# Reshaping a minibinder for an actinomycete transcriptional regulator

The target is a transcriptional regulator from Actinomycetes, or possibly one domain of it. Its binding site is mostly helical and mixes hydrophobic side chains with charged ones.

Target sequence: MIFETYGPILDLEKVISAPHAGLAETVPTIYRLLVEALSREPRVLPAMLAEVLARPHDPALQALRRHFIPRMLAGLGQWLANEMTAGRIRTLPVPLLMQQMIGPVLIHFMTRPATGEIPGLDLPGTEETCAVFAEAFLHAVAVDDVGGRDE

Starting minibinder, 90 residues long: SEPMTKQEKKDIKNEMKALRNLKKALKKLEDAGGDDEDAEDETIKAAAKLMKARAKIALKAADGDDDDDDEDDEDVANFLFIHFLILLLL

Backbone model:
């Protein structure tokens, strides 16, 4: 099966299932996987977004929402829920956590070709961009002072 | 206005084939009562291929000069992952 053998879907599952990693390692690794997937064919993201927006009720999109998206949510969404239950991530709705994690990367890649043409606006390289987004996400959602709680 | 080129006709024919394949997969899944994992996987793959065919048409319309005809199972998996990311935003 195509999404069970190779590609970023399998790599994401390995990262969020790794027992040795904490948030400070896992989150930057997730961002590297996002960036690698988006970098393979940079024009795919804008084209797909345009099709999704133009045809929101298309049978292909409905099939993906019904049959594919729940499999993906069961992985990443459950991992976020587990981190919240453990007290390592602030308690927030899982869909909003996913949007906070993924949204800035999608906006960056969707706009990067046009932004690169703006005089005087220099974008960081891809690796620095991942680091900036990972740090911003961790700063927003990781719980720093829970582990030393007195009573 | 202008007649379609051979490549435009080919791209539309490929989209129509992908749409037909998706309809067949959806009917197979419906006949199985929605419970057949193989029919579900076939439906996901057919939907991804249709969305890829549409993106190819849209990219050509936007650029006007790039003929990208490569098909690869790894590319379909990556396309599905990107689609997942988009649907989380929408």
């Amino acid at each position: 099966m195509i999404f069970e053998t190779y590609g970023p879907i399998l790599d994401l599952e390995k990262v969020i299932s790794a027992p040795h990693a904490g948030l400070a390692e896992t989150v930057p690794t997730i961002y590297r996987l996002l960036v690698e997937a988006l970098s393979r064919e940079p024009r795919v993201l804008p084209a797909m977004l345009a099709e999704v927006l133009a045809r929101p009720h298309d049978p292909a999109l409905q099939a993906l929402r019904r049959h594919f998206i729940p499999r993906m949510l069961a992985g990443l969404g459950q991992w976020l829920a587990n981190e919240m239950t453990a007290g390592r991530i602030r308690t927030l709705p899982v869909p909003l956590l996913m949007q906070q994690m993924i949204g800035p990367v999608l906006i960056h890649f969707m706009t990067r070709p046009a932004t690169g043409e703006i005089p005087g606006l220099d974008l960081p390289g891809t690796e620095e961009t991942c680091a900036v987004f990972a740090e911003a996400f961790l700063h927003a959602v990781a719980v720093d002072d829970v582990g030393g709680r007195d009573e | 206005s202008e007649p379609m080129t051979k490549q435009e006709k080919k791209d539309i024919k490929n989209e129509m084939k992908a749409l037909r394949n998706l309809k067949k997969a959806l009917k197979k899944l419906e006949d199985a009562g929605g419970d057949d994992e193989d029919a579900e996987d076939e439906t996901i793959k057919a939907a991804a291929k249709l969305m890829k065919a549409r993106a190819k048409i849209a990219l050509k319309a936007a650029d006007g000069d790039d003929d990208d005809d490569d098909e690869d199972d790894e590319d379909v998996a990556n396309f599905l992952f990107i689609h997942f990311l988009i649907l989380l935003l929408l």

Every structure here is computed rather than measured, as is every verdict on binding. Each step changes the template, meaning the best binder so far.

## F79N/L85F

Would F79N/L85F make the binder hold the target any differently? Yes, more strongly, the prediction says.

In binder helix 3, F79 rests against target V44 and M48, whereas the polar N79 hydrogen-bonds to target R40. F85 keeps the leucine's contacts with target L34 and I102 but drops L38 and L106. Elsewhere, binder K52 gains a salt bridge to target E41, and binder E15 loses one to target R55. Either change could explain the gain, and both enter the template.

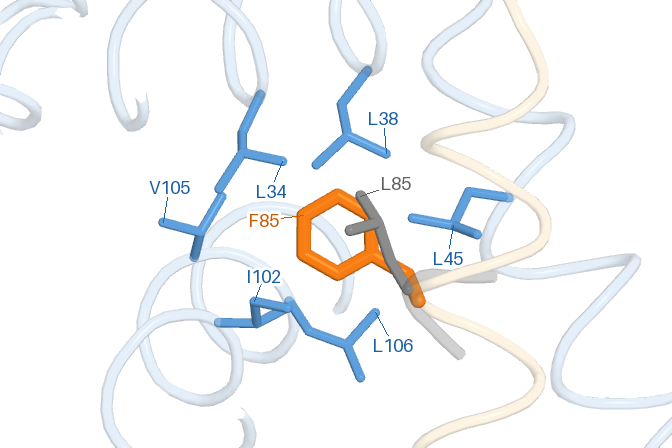
L85F near target L34, L38, I102 and L106, with the old side chain gray, the new one orange and target residues blue. The close-ups each come from a single predicted structure, whose polar contacts are dashed; the description keeps to bonds found in a majority of the models.

## I44L/D63T

Is I44L/D63T a help, a hindrance or neither? A hindrance to predicted binding.

In helix 2, I44 touches target H67 and F68, but the differently branched leucine reaches only F68. In the following loop, neutral T63 gives up the aspartate's salt bridge to target R43. Either loss may matter, and the template stays.

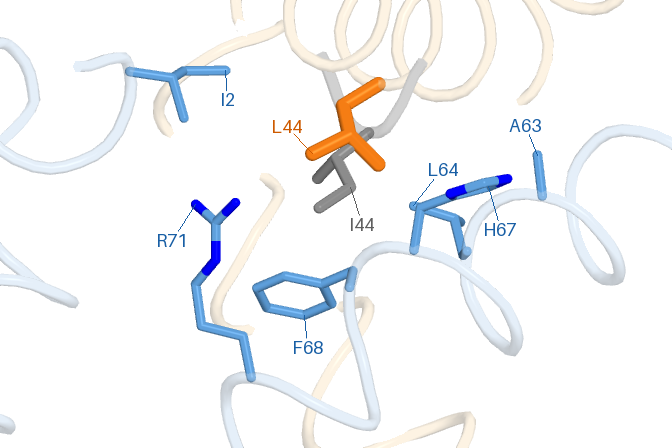
I44L beside target L64, H67 and F68.

## L22R/F84L/I86T

Should we expect L22R/F84L/I86T to keep, gain or lose binding? It is predicted to lose a great deal.

In the template, L22 meets target A60, F84 nestles against target F68, M72 and L76, and I86 touches target L49 and V52. The variant cannot be placed reliably, so its contacts are unknown. Adding charge, removing a ring and introducing a hydroxyl plausibly spoil this hydrophobic fit. None is kept.

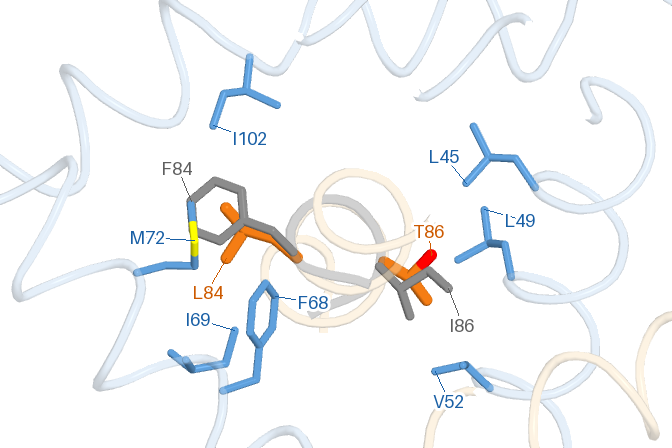
F84L and I86T among target L49, V52, F68 and M72.

## R54H/F84M

Does R54H/F84M make a better or a worse binder? A far worse one, as modelled.

Binder R54 forms a salt bridge with target D58, despite lying near the target's positive R55. The shorter, mostly neutral histidine would probably lose that bridge, while methionine removes the ring facing target F68, M72 and L76. With no dependable structure for the variant, both explanations are guesses. The template stands.

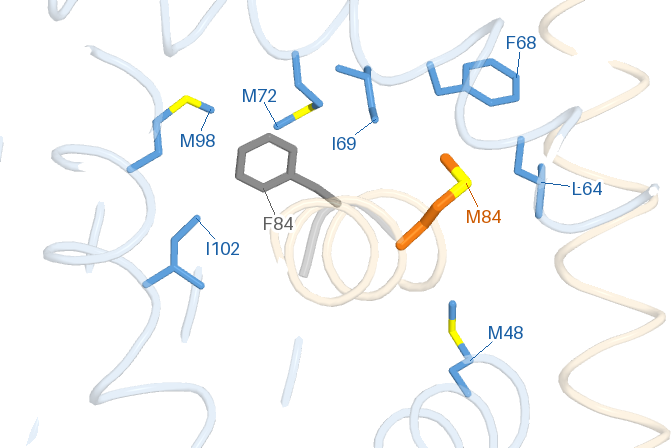
F84M near target F68, I69 and M72.

## A77G

Does A77G cost affinity? No, predicted affinity is about preserved.

Neither residue makes a lasting target contact from this spot in helix 3, which may explain the tolerance, although glycine generally destabilizes helices. Binder F84 picks up target L61 without evident benefit. The template keeps alanine.

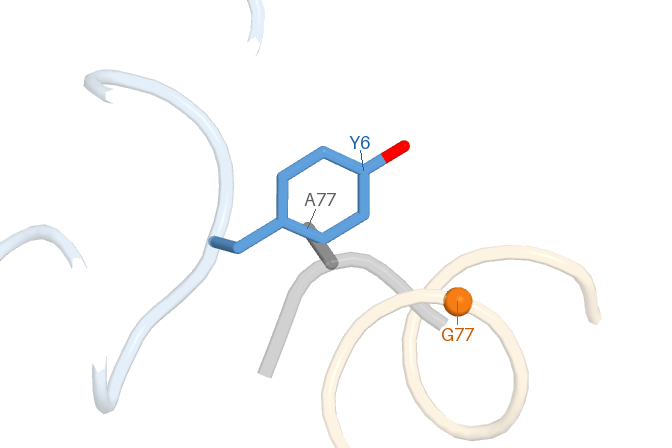
A77G beside target Y6.

## F81I/L89A/L90M

Would F81I/L89A/L90M bind any differently from the template? Yes, more weakly, by computation.

The binder shifts. F81 lies against target L12, L33, L34 and A37, whereas I81 meets Y6, I9 and F68. The small A89 loses target L106 and only grazes I69 and Q99. M90 trades target V52 for a backbone hydrogen bond with Q99, and binder F84 loses target F68. Reduced hydrophobic bulk is a plausible cause, and the changes are dropped.

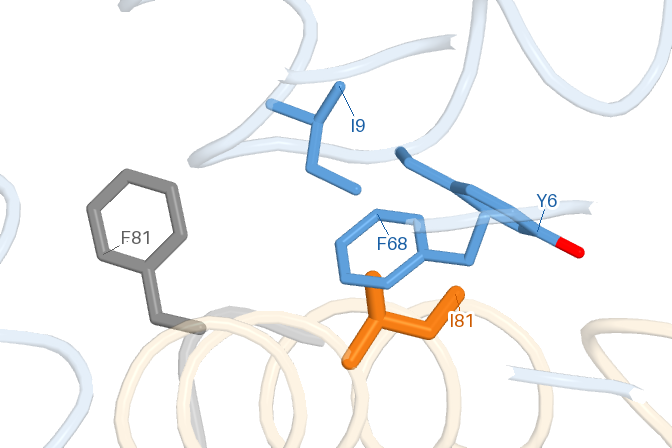
F81I with target Y6, I9 and F68, the old binder laid onto the new pose.

## L26Y/M51F/L89V

What is the verdict on L26Y/M51F/L89V: help, hindrance or neither? A predicted hindrance.

Y26 reaches target A63 and H67, where leucine has no stable partner. F51 keeps target E51 and L61 while exchanging A60 for M48 and V52. V89 retains target L106 and adds I102 and Q99, the latter with a backbone hydrogen bond. These richer contacts do not explain the decline. The template is unchanged.

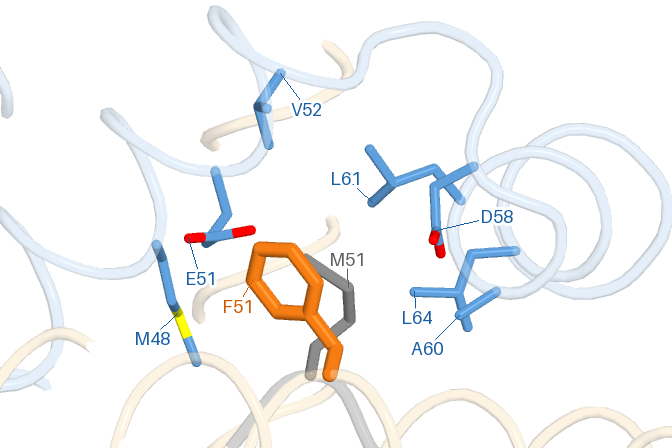
M51F among target M48, E51, V52 and L61.

## R54D/L90Y

Is R54D/L90Y expected to keep, gain or lose binding? It is expected to lose heavily.

Aspartate puts a negative charge where R54 pairs with target D58, inviting repulsion. Tyrosine puts a larger, partly polar group where L90 touches target V52. No trustworthy arrangement emerges to test either idea, and neither change is kept.

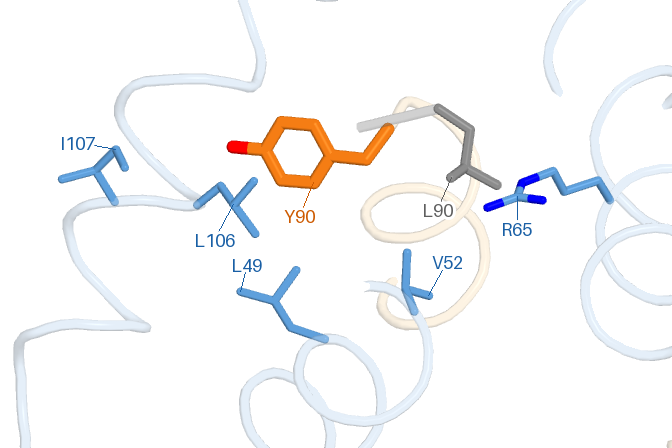
L90Y near target L49, V52 and L106.

## A47R

Does A47R turn this into a better or a worse binder? A much worse one, in the prediction.

Binder A47 sits against target A60 and L64. The variant has no reliable placement, but a long, charged arginine probably cannot fit where a methyl group does. Here a single change accounts for the loss, and alanine stays.

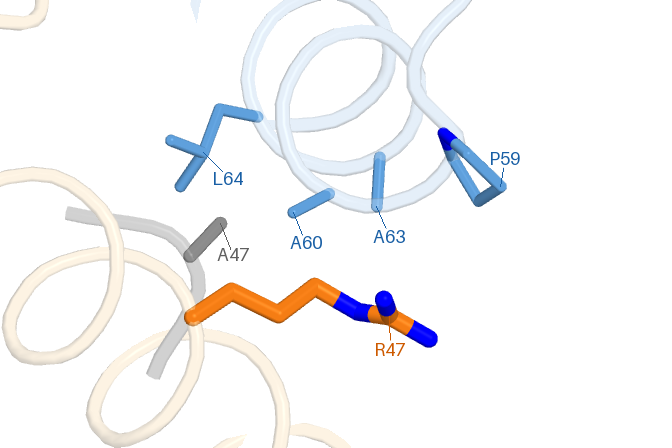
A47R facing target A60, A63 and L64.

## M51R/K56R/N79Q

Does M51R/K56R/N79Q lose affinity? Yes, computed affinity falls sharply.

In the template, M51 touches target E51, A60 and L61, K56 has no regular partner, and N79 hydrogen-bonds to target R40. Charge in a partly hydrophobic spot or an overlong amide could be responsible, but the variant's position is too uncertain to tell. All three are discarded.

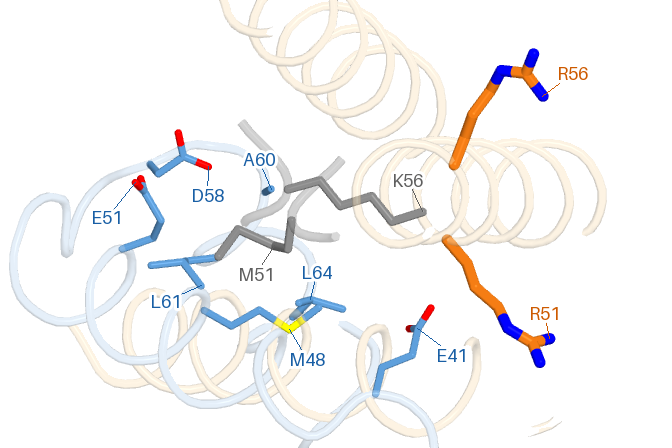
M51R and K56R near target E41, E51 and L61, the variant laid onto the earlier design's pose.

## M51L/D63G/F85Y

Would M51L/D63G/F85Y alter binding? No, predicted binding is essentially the same.

L51 touches target M48 instead of E51, A60 and L61. G63 loses the salt bridge to target R43, and Y85 no longer holds target L34 and I102. The contacts do not explain why so little happens, though the result hints that the R43 bridge is dispensable. The template remains.

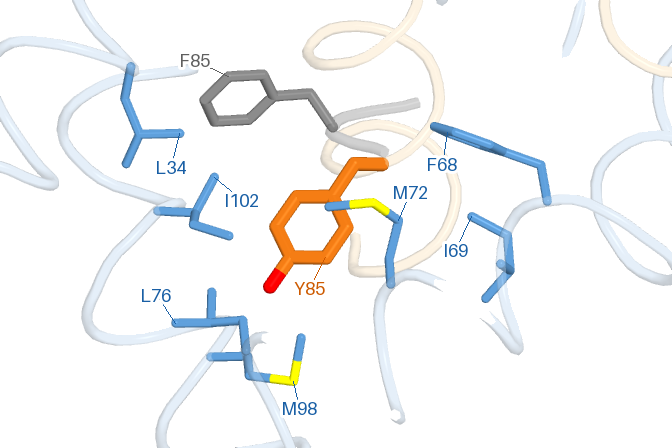
F85Y among target L34, M72, L76 and I102.

## L59I/D67I/L90F

Does L59I/D67I/L90F help binding, hinder it or neither? It helps, as modelled.

I59 keeps the leucine's contacts with target R43 and A47, and position 67 has no steady partner before or after. As the binder shifts, F90 leaves target V52 for Q99, I102 and L106, and binder N78 hydrogen-bonds to the backbone of target T5. The new ring may cover hydrophobic surface better, but its effect is not isolated. All three join the template.

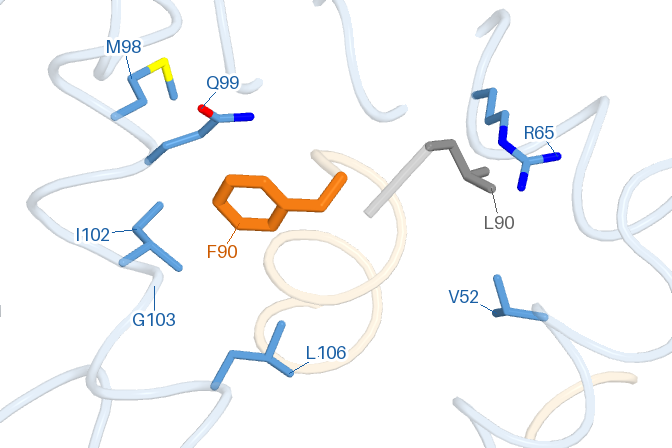
L90F with target V52, Q99, I102 and L106.

## L22F/K45I/D69V

Is L22F/K45I/D69V likely to keep, gain or lose binding? It is predicted to gain.

In helix 1, F22 retains target P59 and A60 and adds A63. I45 brushes target T5 and Y6, where lysine makes no lasting contact. V69 removes a negative charge near target E41. Broader packing and less repulsion could both contribute, and the changes carry forward.

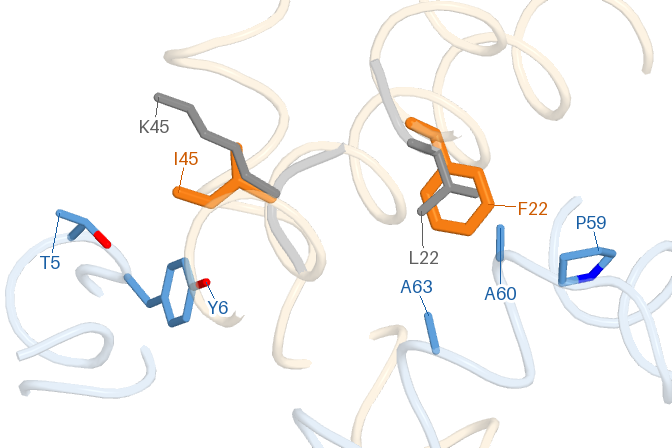
L22F and K45I with target T5, Y6, P59, A60 and A63.

## E40K

Is the binder better or worse with E40K? Neither; its computed binding stays comparable.

Binder E40 hydrogen-bonds to target H67 and forms a salt bridge with R71, while lysine only skims both. Binder E37 now pairs with target R71, perhaps compensating for the charge reversal. The template retains E40.

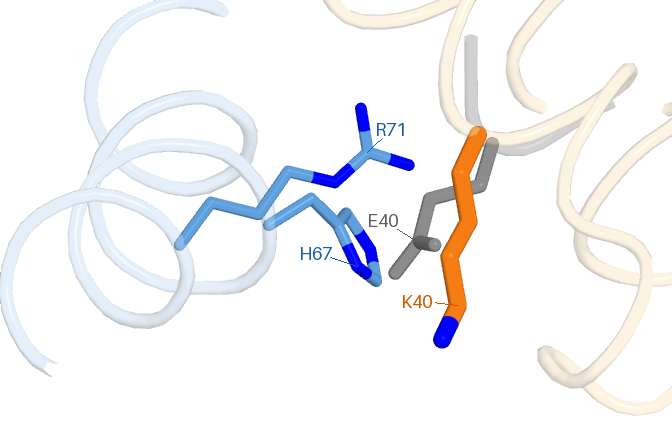
E40K beside target H67 and R71.

## H83L

Does H83L lose affinity for the target? No, it gains predicted affinity.

Binder H83 lies among target L38, V44 and L45, while L83 meets M48 as the binder shifts. Binder N78 gains contacts with target A37 and R40, including a hydrogen bond to the A37 backbone, though others disappear, such as binder F81 with target Y6. Leucine probably suits these oily surroundings better than polar histidine. The change is kept.

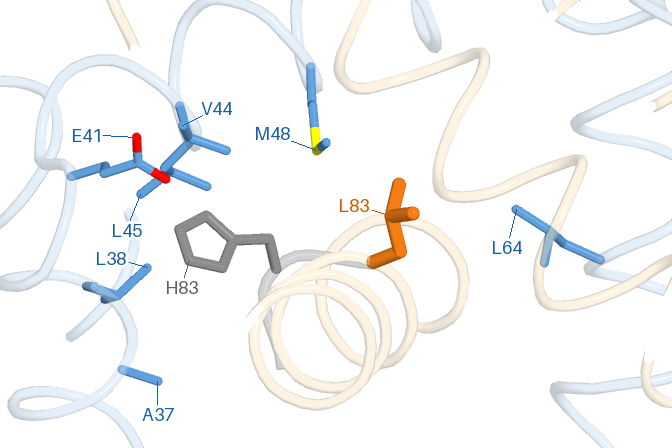
H83L among target L38, V44, L45 and M48.

## The resulting design

The best design carries L22F/K45I/L59I/D67I/D69V/F79N/H83L/L85F/L90F. It is predicted to bind far better than the start, and its interface is modelled with confidence.

Final sequence: SEPMTKQEKKDIKNEMKALRNFKKALKKLEDAGGDDEDAEDETIIAAAKLMKARAKIAIKAADGDDIDVDEDDEDVANNLFILFFILLLF

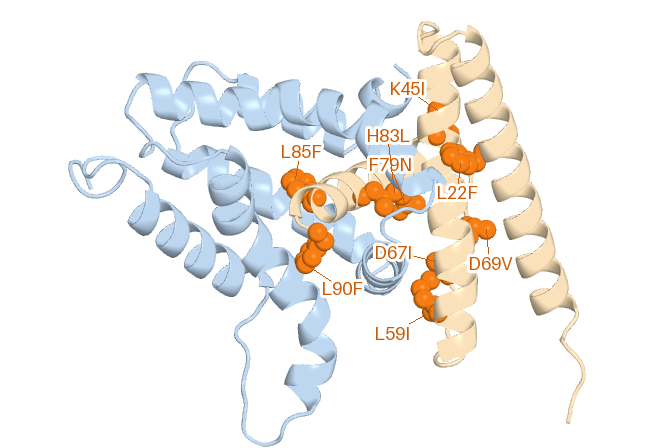
The whole final complex, with the target pale blue, the binder pale orange and side chains that differ from the start as orange spheres.

## What this target wants

The predictions favor a hydrophobic end to binder helix 3. F81 lies against target L33, L34 and A37, F84 against target F68, M72 and L76, and I86 against target L49 and V52. Leucine is preferred to histidine at binder position 83. Phenylalanines at 22, 85 and 90 all appear in improved designs, though always alongside other changes.

On helix 2, the predictions favor a small A47 against target A60 and L64. Less directly, they support keeping I44 by target H67 and F68, an uncharged residue at 51, and R54 opposite target D58. The salt bridges from binder E40 and D63 seem more negotiable.

The clearest thing to avoid is arginine at binder position 47. Replacing R54 or F84, shrinking F81 or L89, and making hydrophobic contacts such as I86 polar also accompany predicted losses, although each is tested only in combination.